Designing a minibinder against a DUF2835 family protein

The surface that the binder covered was made mostly of strands and the loops beside them, with greasy side chains lying close to arginines and other polar groups. It belonged to a DUF2835 family protein, and the binder was a miniprotein of 74 residues.

The target sequence was: MPSLSLTLNLSPETLHRLYREPVQVVHAVADDGRRVQFPVSAIRPYITRDGVKGRFELVFSDSFRLLELRRLG

The starting design was: GPPTEEDVERLIEEFKRHNPELKGYVYAAMTAEEAIRFFEERLREFVAEGRISEEERRRKVRNLRRIARRLGLI

A model of the two together, with the target as the first chain:
Amino acid sequence: MPSLSLTLNLSPETLHRLYREPVQVVHAVADDGRRVQFPVSAIRPYITRDGVKGRFELVFSDSFRLLELRRLG
Amino acid sequence: GPPTEEDVERLIEEFKRHNPELKGYVYAAMTAEEAIRFFEERLREFVAEGRISEEERRRKVRNLRRIARRLGLI
């Protein structure tokens, strides 16, 4: 399954904005330099009062359907 | 001037807003041409899966290109 590694550092304020928008997506830059966009639903397991922080693996199908966001390390 | 990454992101968001079948996809395209090709490929898959008709696919492609033109991407 294809994947991309990336670092997230989303503040609580950013999360509040993301959940209020009509299209609820996270924008990030993967370690290989590609800009990526994926559904906010993927980060839900990782939300704390301090936002979402850490290194993650974004896993998707060959047709680019989101499968999972995995914490690395 | 040349298309910006923000303009391409706006194309993707606007098209997804009108096409809920595209929820749950990861976008990792770098250019407007790549984004348009990605969406056209997904719409062809939806026809093959019986989720939309060929007529509906053609209408959605016209809309995708209309949005892209409005944003200056094509």

All the structures and binding effects described here came out of a model that predicts structure, and none was measured at the bench.

At the start, the binder's stretch from G24 to Y27 made backbone hydrogen bonds to target L66, F64 and Q37. Binder V26 rested against target L58, F60 and L66, and binder F38 against target F64. From the binder's first helix, E5 and E9 formed salt bridges with target R35. Each mutant was built from the best design so far and compared with it.

The first mutant, M30->Y, was predicted to bind worse. The binder's methionine had lain in a loop against target R34, and with tyrosine there the model could not place the binder reliably. A stiff ring may have fitted less easily than a flexible chain, but that was only a guess, and the starting design stayed.

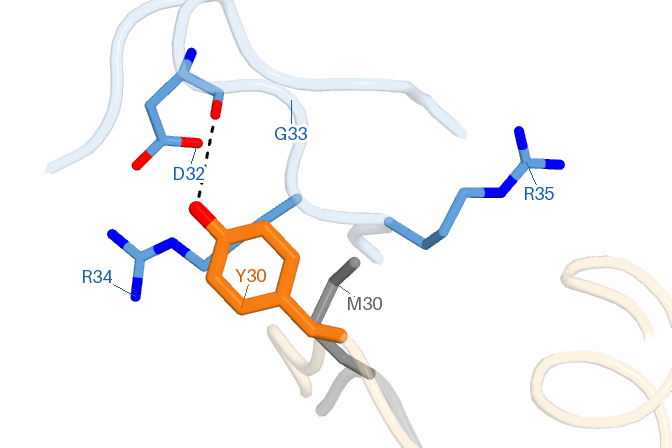
Binder M30->Y near target R34 and R35, with the old side chain in gray, the new one in orange and target residues in blue. The close-ups each come from a single predicted structure, whose polar contacts are dashed; only those that persist from model to model count as bonds in the text.

The next combined E9->L, I12->S, E21->Y and M30->W, and it was expected to be a weaker binder. It removed an acid that paired with target R35 and again put a ring where methionine had met target R34. Binder I12 had only grazed target Q37, and E21 had no lasting partner. The new placement was uncertain, and no single mutation could be blamed.

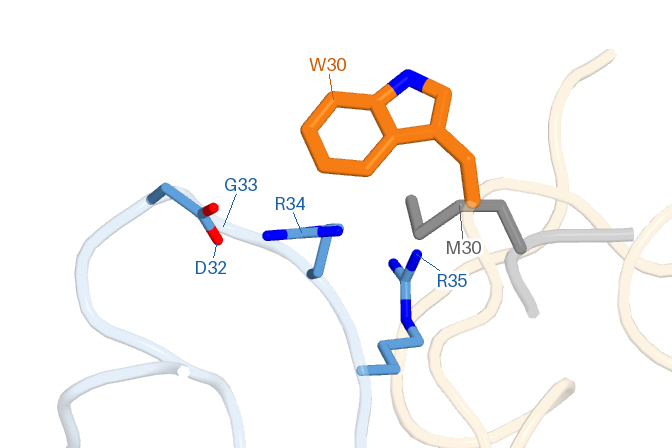
Binder M30->W beside target D32, G33, R34 and R35.

Y27->H, in the binder's loop, was predicted to be helpful. Histidine kept both the backbone hydrogen bond and the side-chain contact with target Q37. The differences lay in the first helix, where binder I12, E13 and R17 now met target Q37, V25 and P22, respectively, while K16 lost its hydrogen bond to Q37. Perhaps the smaller ring let that helix settle differently. This became the best design so far.

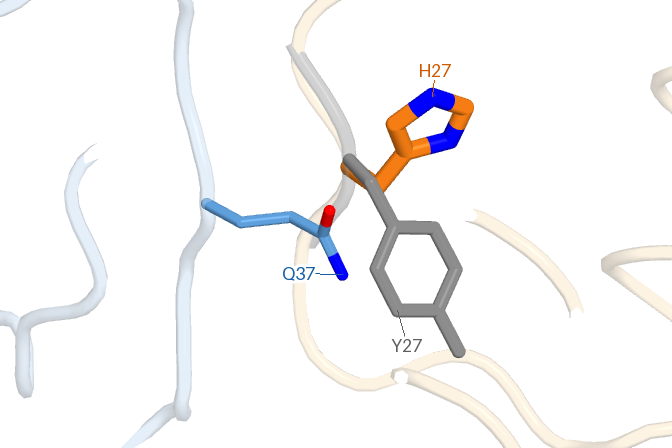
Binder Y27->H next to target Q37.

K23->I, in the second helix, brought a predicted gain and was carried forward. The lysine had hydrogen-bonded to the backbone of target P22, whereas isoleucine leaned on target V23. Binder K16 recovered its bond to target Q37, although I12 drew away from that residue and Y25 lost a hydrogen bond to target R65. A nonpolar side chain plausibly suited this patch of proline and valines.

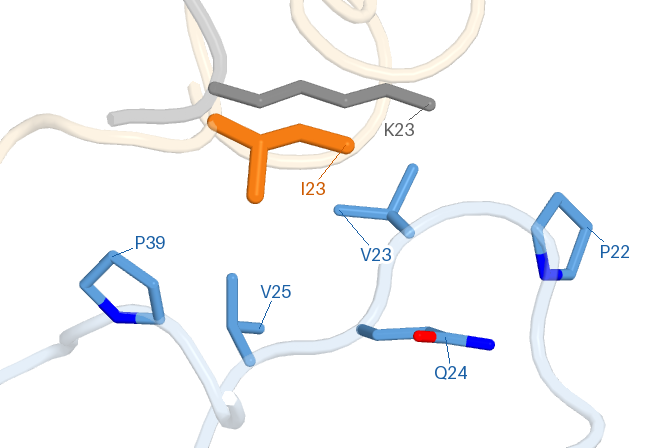
Binder K23->I among target P22, V23, Q24, V25 and P39.

Together, E5->D, E9->I, A29->V and R42->Y were expected to hurt badly. Both binder glutamates had paired with target R35, A29 had bonded to that arginine's backbone, and R42 had just brushed target S63. Much had therefore changed around one arginine, but with no dependable placement for the mutant, the cause stayed open. The set was dropped.

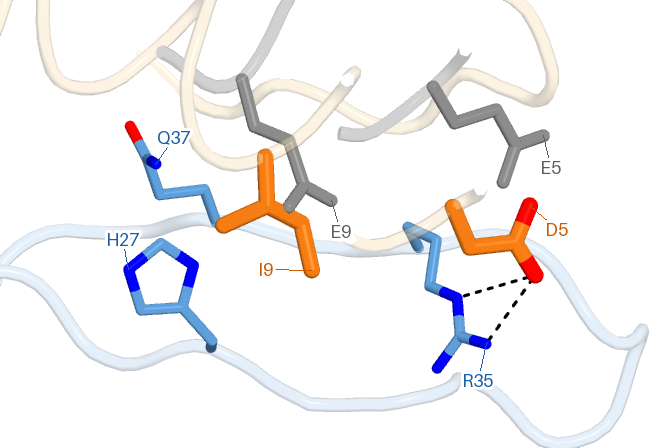
Binder E9->I and E5->D with target H27, R35 and Q37.

The reversal H27->Y was predicted to bind far worse, so histidine stayed. Both residues made the same backbone hydrogen bond to target Q37, and the contacts did not explain the size of the loss.

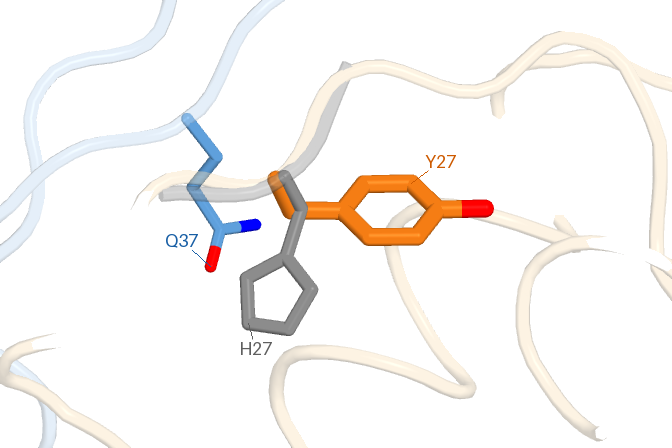
Binder H27->Y alongside target Q37.

R17->K was predicted to be harmless, though no improvement, and it was not kept. Arginine in the binder's first helix had touched target V23, and lysine touched P22 as well. Either long, positively charged chain apparently served.

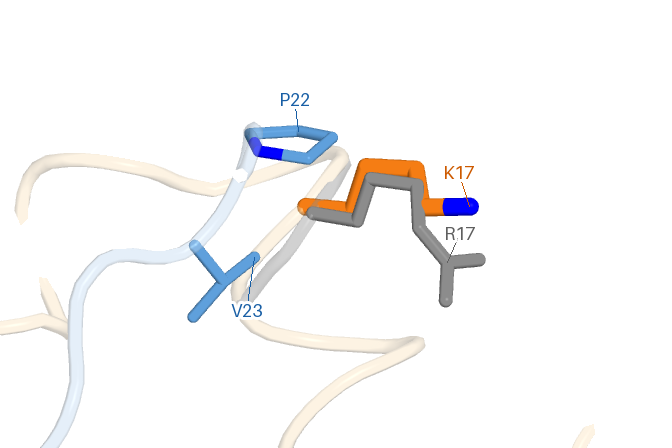
Binder R17->K beside target P22 and V23.

For E9->L alone, the prediction was again little change. The glutamate had lain against target H27 and formed a salt bridge with target R35, while leucine simply rested on that arginine. Binder E6 took up a salt bridge with R35, which may have compensated. Binder A28 also gained contact with target V36, and K16 left target V23. The design retained E9.

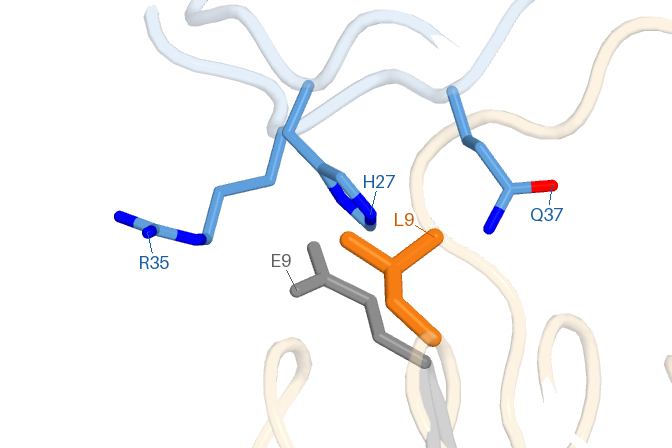
Binder E9->L near target H27, R35 and Q37.

V26->L produced a large predicted loss. The binder's valine had nestled against target L58, F60 and L66. Leucine kept the backbone hydrogen bond to target F64 and still reached L58 and F60, but no longer L66. Both side chains are greasy, so shape was the likely issue: valine is shorter, and it branches next to the backbone, which favors an extended chain. Valine remained.

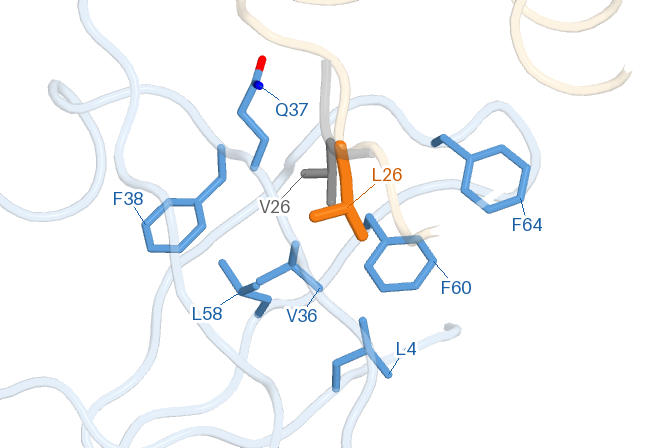
Binder V26->L amid target L4, V36, F38, L58, F60 and F64.

F38->L, in the third helix, was expected to be very harmful and was set aside. The binder's phenylalanine had pressed against target F64, and without it the model found no convincing arrangement of the pair. The loss of ring-to-ring contact was one possible reason.

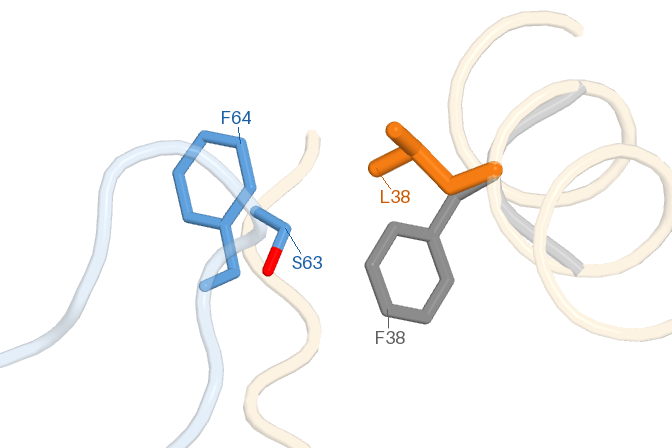
Binder F38->L near target S63 and F64, with the mutant laid onto the earlier design's pose.

A28->V was expected to help, and it became the best design so far. The alanine in the binder's loop had scarcely reached target L4, R35 and V36, while valine made firm contact with target L4 and R34. Its extra methyl groups probably filled space that alanine had left empty.

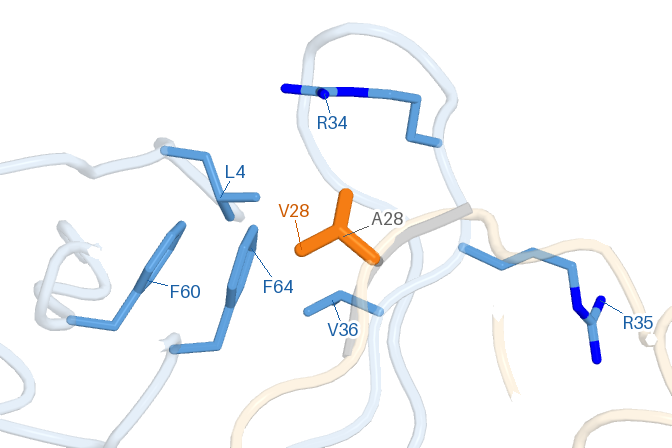
Binder A28->V surrounded by target L4, R34, R35, V36, F60 and F64.

On this new background, F38->L was once more predicted to bind much worse. This time leucine could be seen touching target F64. Binder R42 gained a hydrogen bond to the backbone of target S63, and binder H27 lost its side-chain contact with target Q37. Merely touching F64 seemed insufficient, which suggested that the broad, flat ring mattered. Phenylalanine stayed.

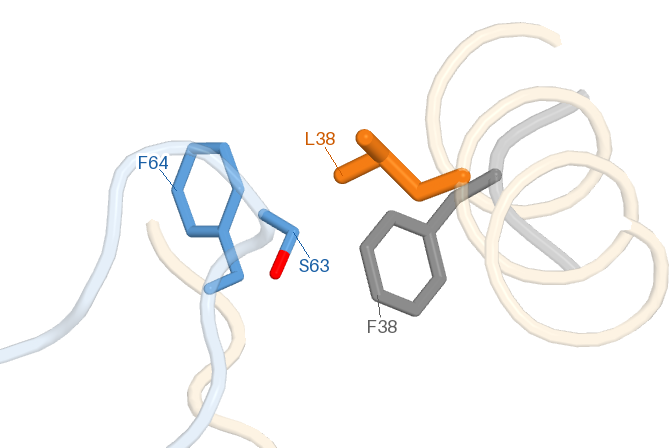
Binder F38->L beside target S63 and F64.

The combination of I12->T, E13->H, R17->V and G24->D was expected to be a far weaker binder. T12 gained a hydrogen bond to target Q37, and D24 added a salt bridge with target R65 while keeping its backbone bond to target L66. V17 still touched target V23. Histidine at binder position 13, however, moved to V23 and gave up the glutamate's contacts with target V25 and H27. New polar contacts did not rescue the set, and its members could not be judged separately.

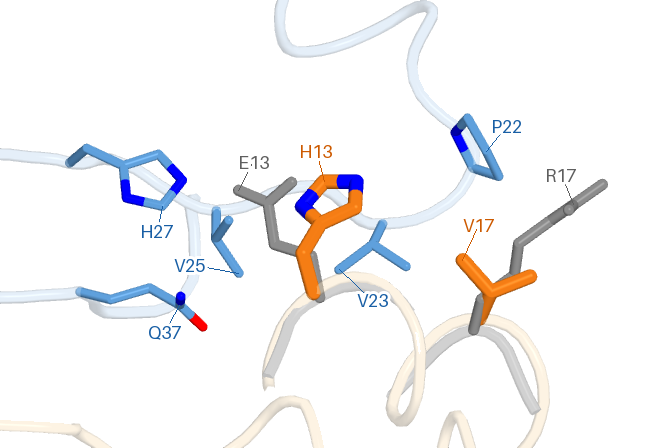
Binder E13->H and R17->V facing target P22, V23, V25, H27 and Q37.

A29->M was predicted to be harmful and was discarded. Like alanine, methionine lay against target R34 and made a backbone hydrogen bond to target R35. The contacts offered no explanation, although the long side chain may have been awkward in this loop.

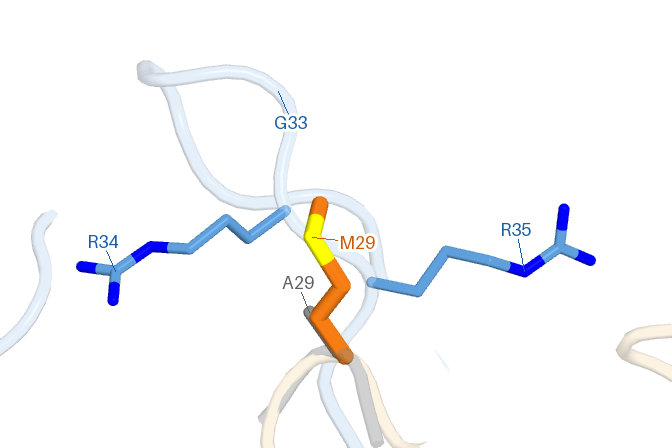
Binder A29->M by target G33, R34 and R35.

A29->S was expected to make little difference. Serine preserved the alanine's contacts and added a hydrogen bond to the backbone of target R35, to no evident benefit. Taken with the methionine result, this suggested that a small residue suited the position. Alanine was retained.

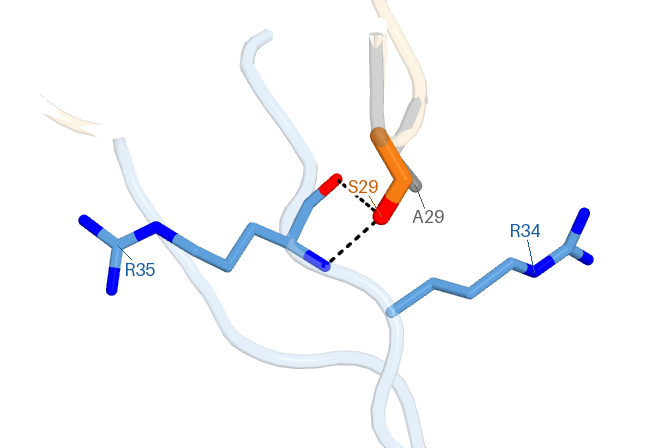
Binder A29->S against target R34 and R35.

A mutant carrying E13->K, K16->I, G24->M and H27->Y was predicted to bind better, and the whole set was carried forward. K13 stayed against target V25 but lost the glutamate's contact and hydrogen bond with target H27. I16 stayed against target V23, without the lysine's bond to target Q37. M24 reached target P39 and preserved the backbone bond to target L66, while Y27 met Q37 as histidine had. Elsewhere, binder R17, I23 and V28 picked up target P22, V25 and F64, respectively.

Hydrogen bonds had thus given way to wider nonpolar contact, a plausible source of the gain, although no one mutation could take the credit. Tyrosine at binder position 27, so costly in the earlier prediction, was now part of an improvement, so its effect may have depended on its neighbors.

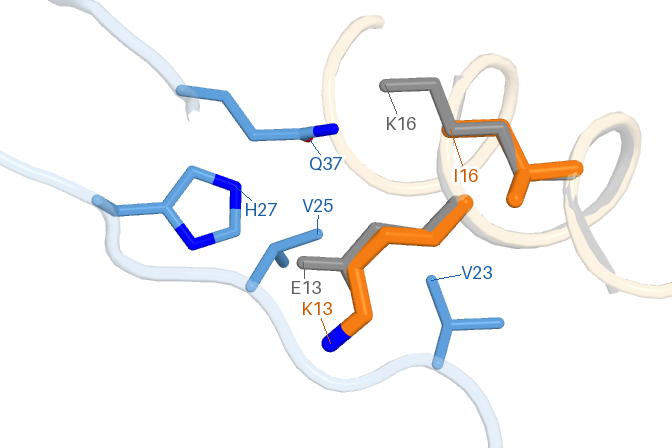
Binder E13->K and K16->I opposite target V23, V25, H27 and Q37.

E5->Q was predicted to be harmless but brought no gain, and it was not adopted. Glutamine still lay along target R35 without forming the salt bridge, which suggested that this charge pair contributed little by itself.

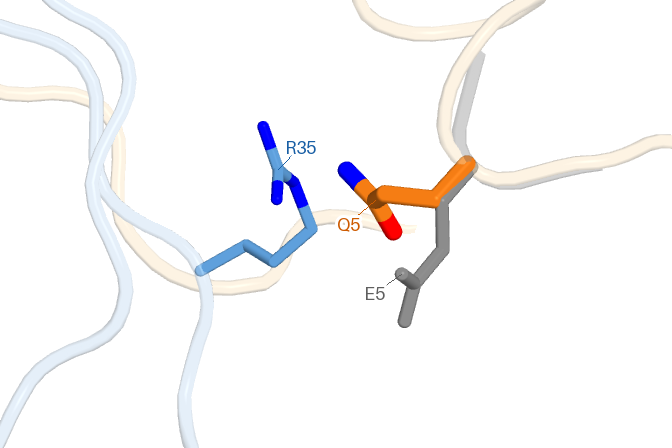
Binder E5->Q next to target R35.

E9->K was likewise expected to leave binding about where it was. Lysine kept the contact with target H27 and lost the salt bridge to target R35. Even a reversed charge was tolerated here, perhaps because water screens such pairs at a protein's surface. Glutamate stayed.

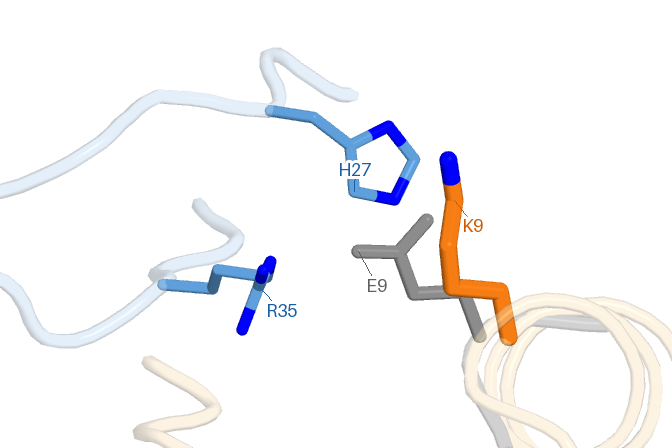
Binder E9->K with target H27 and R35.

Combining E9->Y, I12->E, R17->Q and I23->V gave a heavy predicted loss. Y9 still touched target H27, but neither it nor binder E5 formed a salt bridge with target R35. E12, like the isoleucine before it, hardly met target Q37. Q17 kept target V23 but lost P22, and the binder's shorter V23 only skimmed target Q24 and V25, where isoleucine had sat snugly. Thinner coverage of this patch may have contributed, but the mutations were not tested apart.

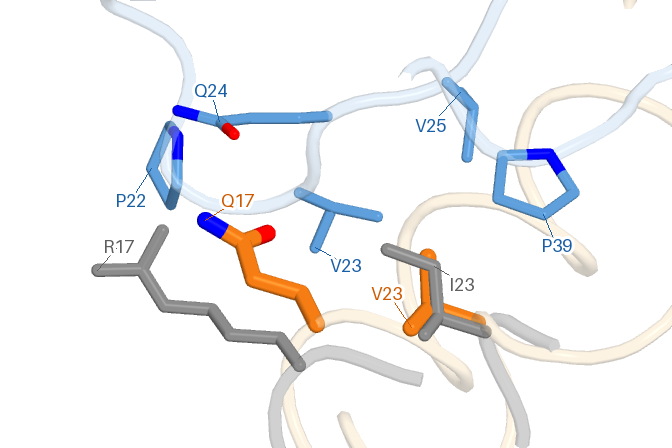
Binder I23->V and R17->Q near target P22, V23, Q24, V25 and P39.

The best design overall was therefore the one that carried E13->K, K16->I, K23->I, G24->M and A28->V, with position 27 back at its original tyrosine. It was predicted to bind far better than the starting design, and the model was confident about its interface.

The final sequence was: GPPTEEDVERLIKEFIRHNPELIMYVYVAMTAEEAIRFFEERLREFVAEGRISEEERRRKVRNLRRIARRLGLI

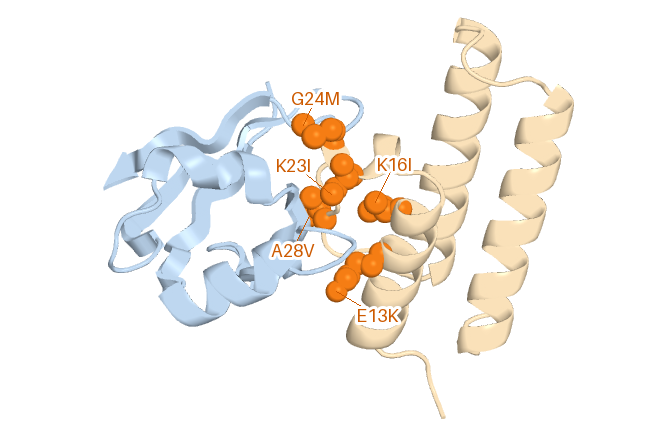
The whole final complex, with the target in pale blue, the binder in pale orange and the side chains that differ from the start as orange spheres.

What the predictions favored for this target was a binder whose stretch from position 24 to 29 made backbone hydrogen bonds to target L66, F64, Q37 and R35 and presented closely fitting nonpolar side chains. That meant valine at binder position 26 against target L58, F60 and L66, valine at 28 against target L4, R34, V36 and F64, and a small residue at 29. Phenylalanine at binder position 38 covered target F64 as well.

Over the target's patch from P22 to V25, the predictions favored isoleucine at binder position 23 and accepted arginine or lysine at 17. Binder K13, I16, M24 and Y27 were supported only as a group, and the choice between histidine and tyrosine at 27 appeared to depend on context. The salt bridges from binder positions 5 and 9 to target R35 could each be given up singly with little predicted effect.

The predictions argued against leucine at binder position 26 or 38, methionine at 29 and tyrosine at 30, the last with an uncertain structure behind it. An added hydrogen bond or salt bridge was no assurance of a predicted gain, and the modelled interface seemed to depend more on the shape and fit of its nonpolar side chains.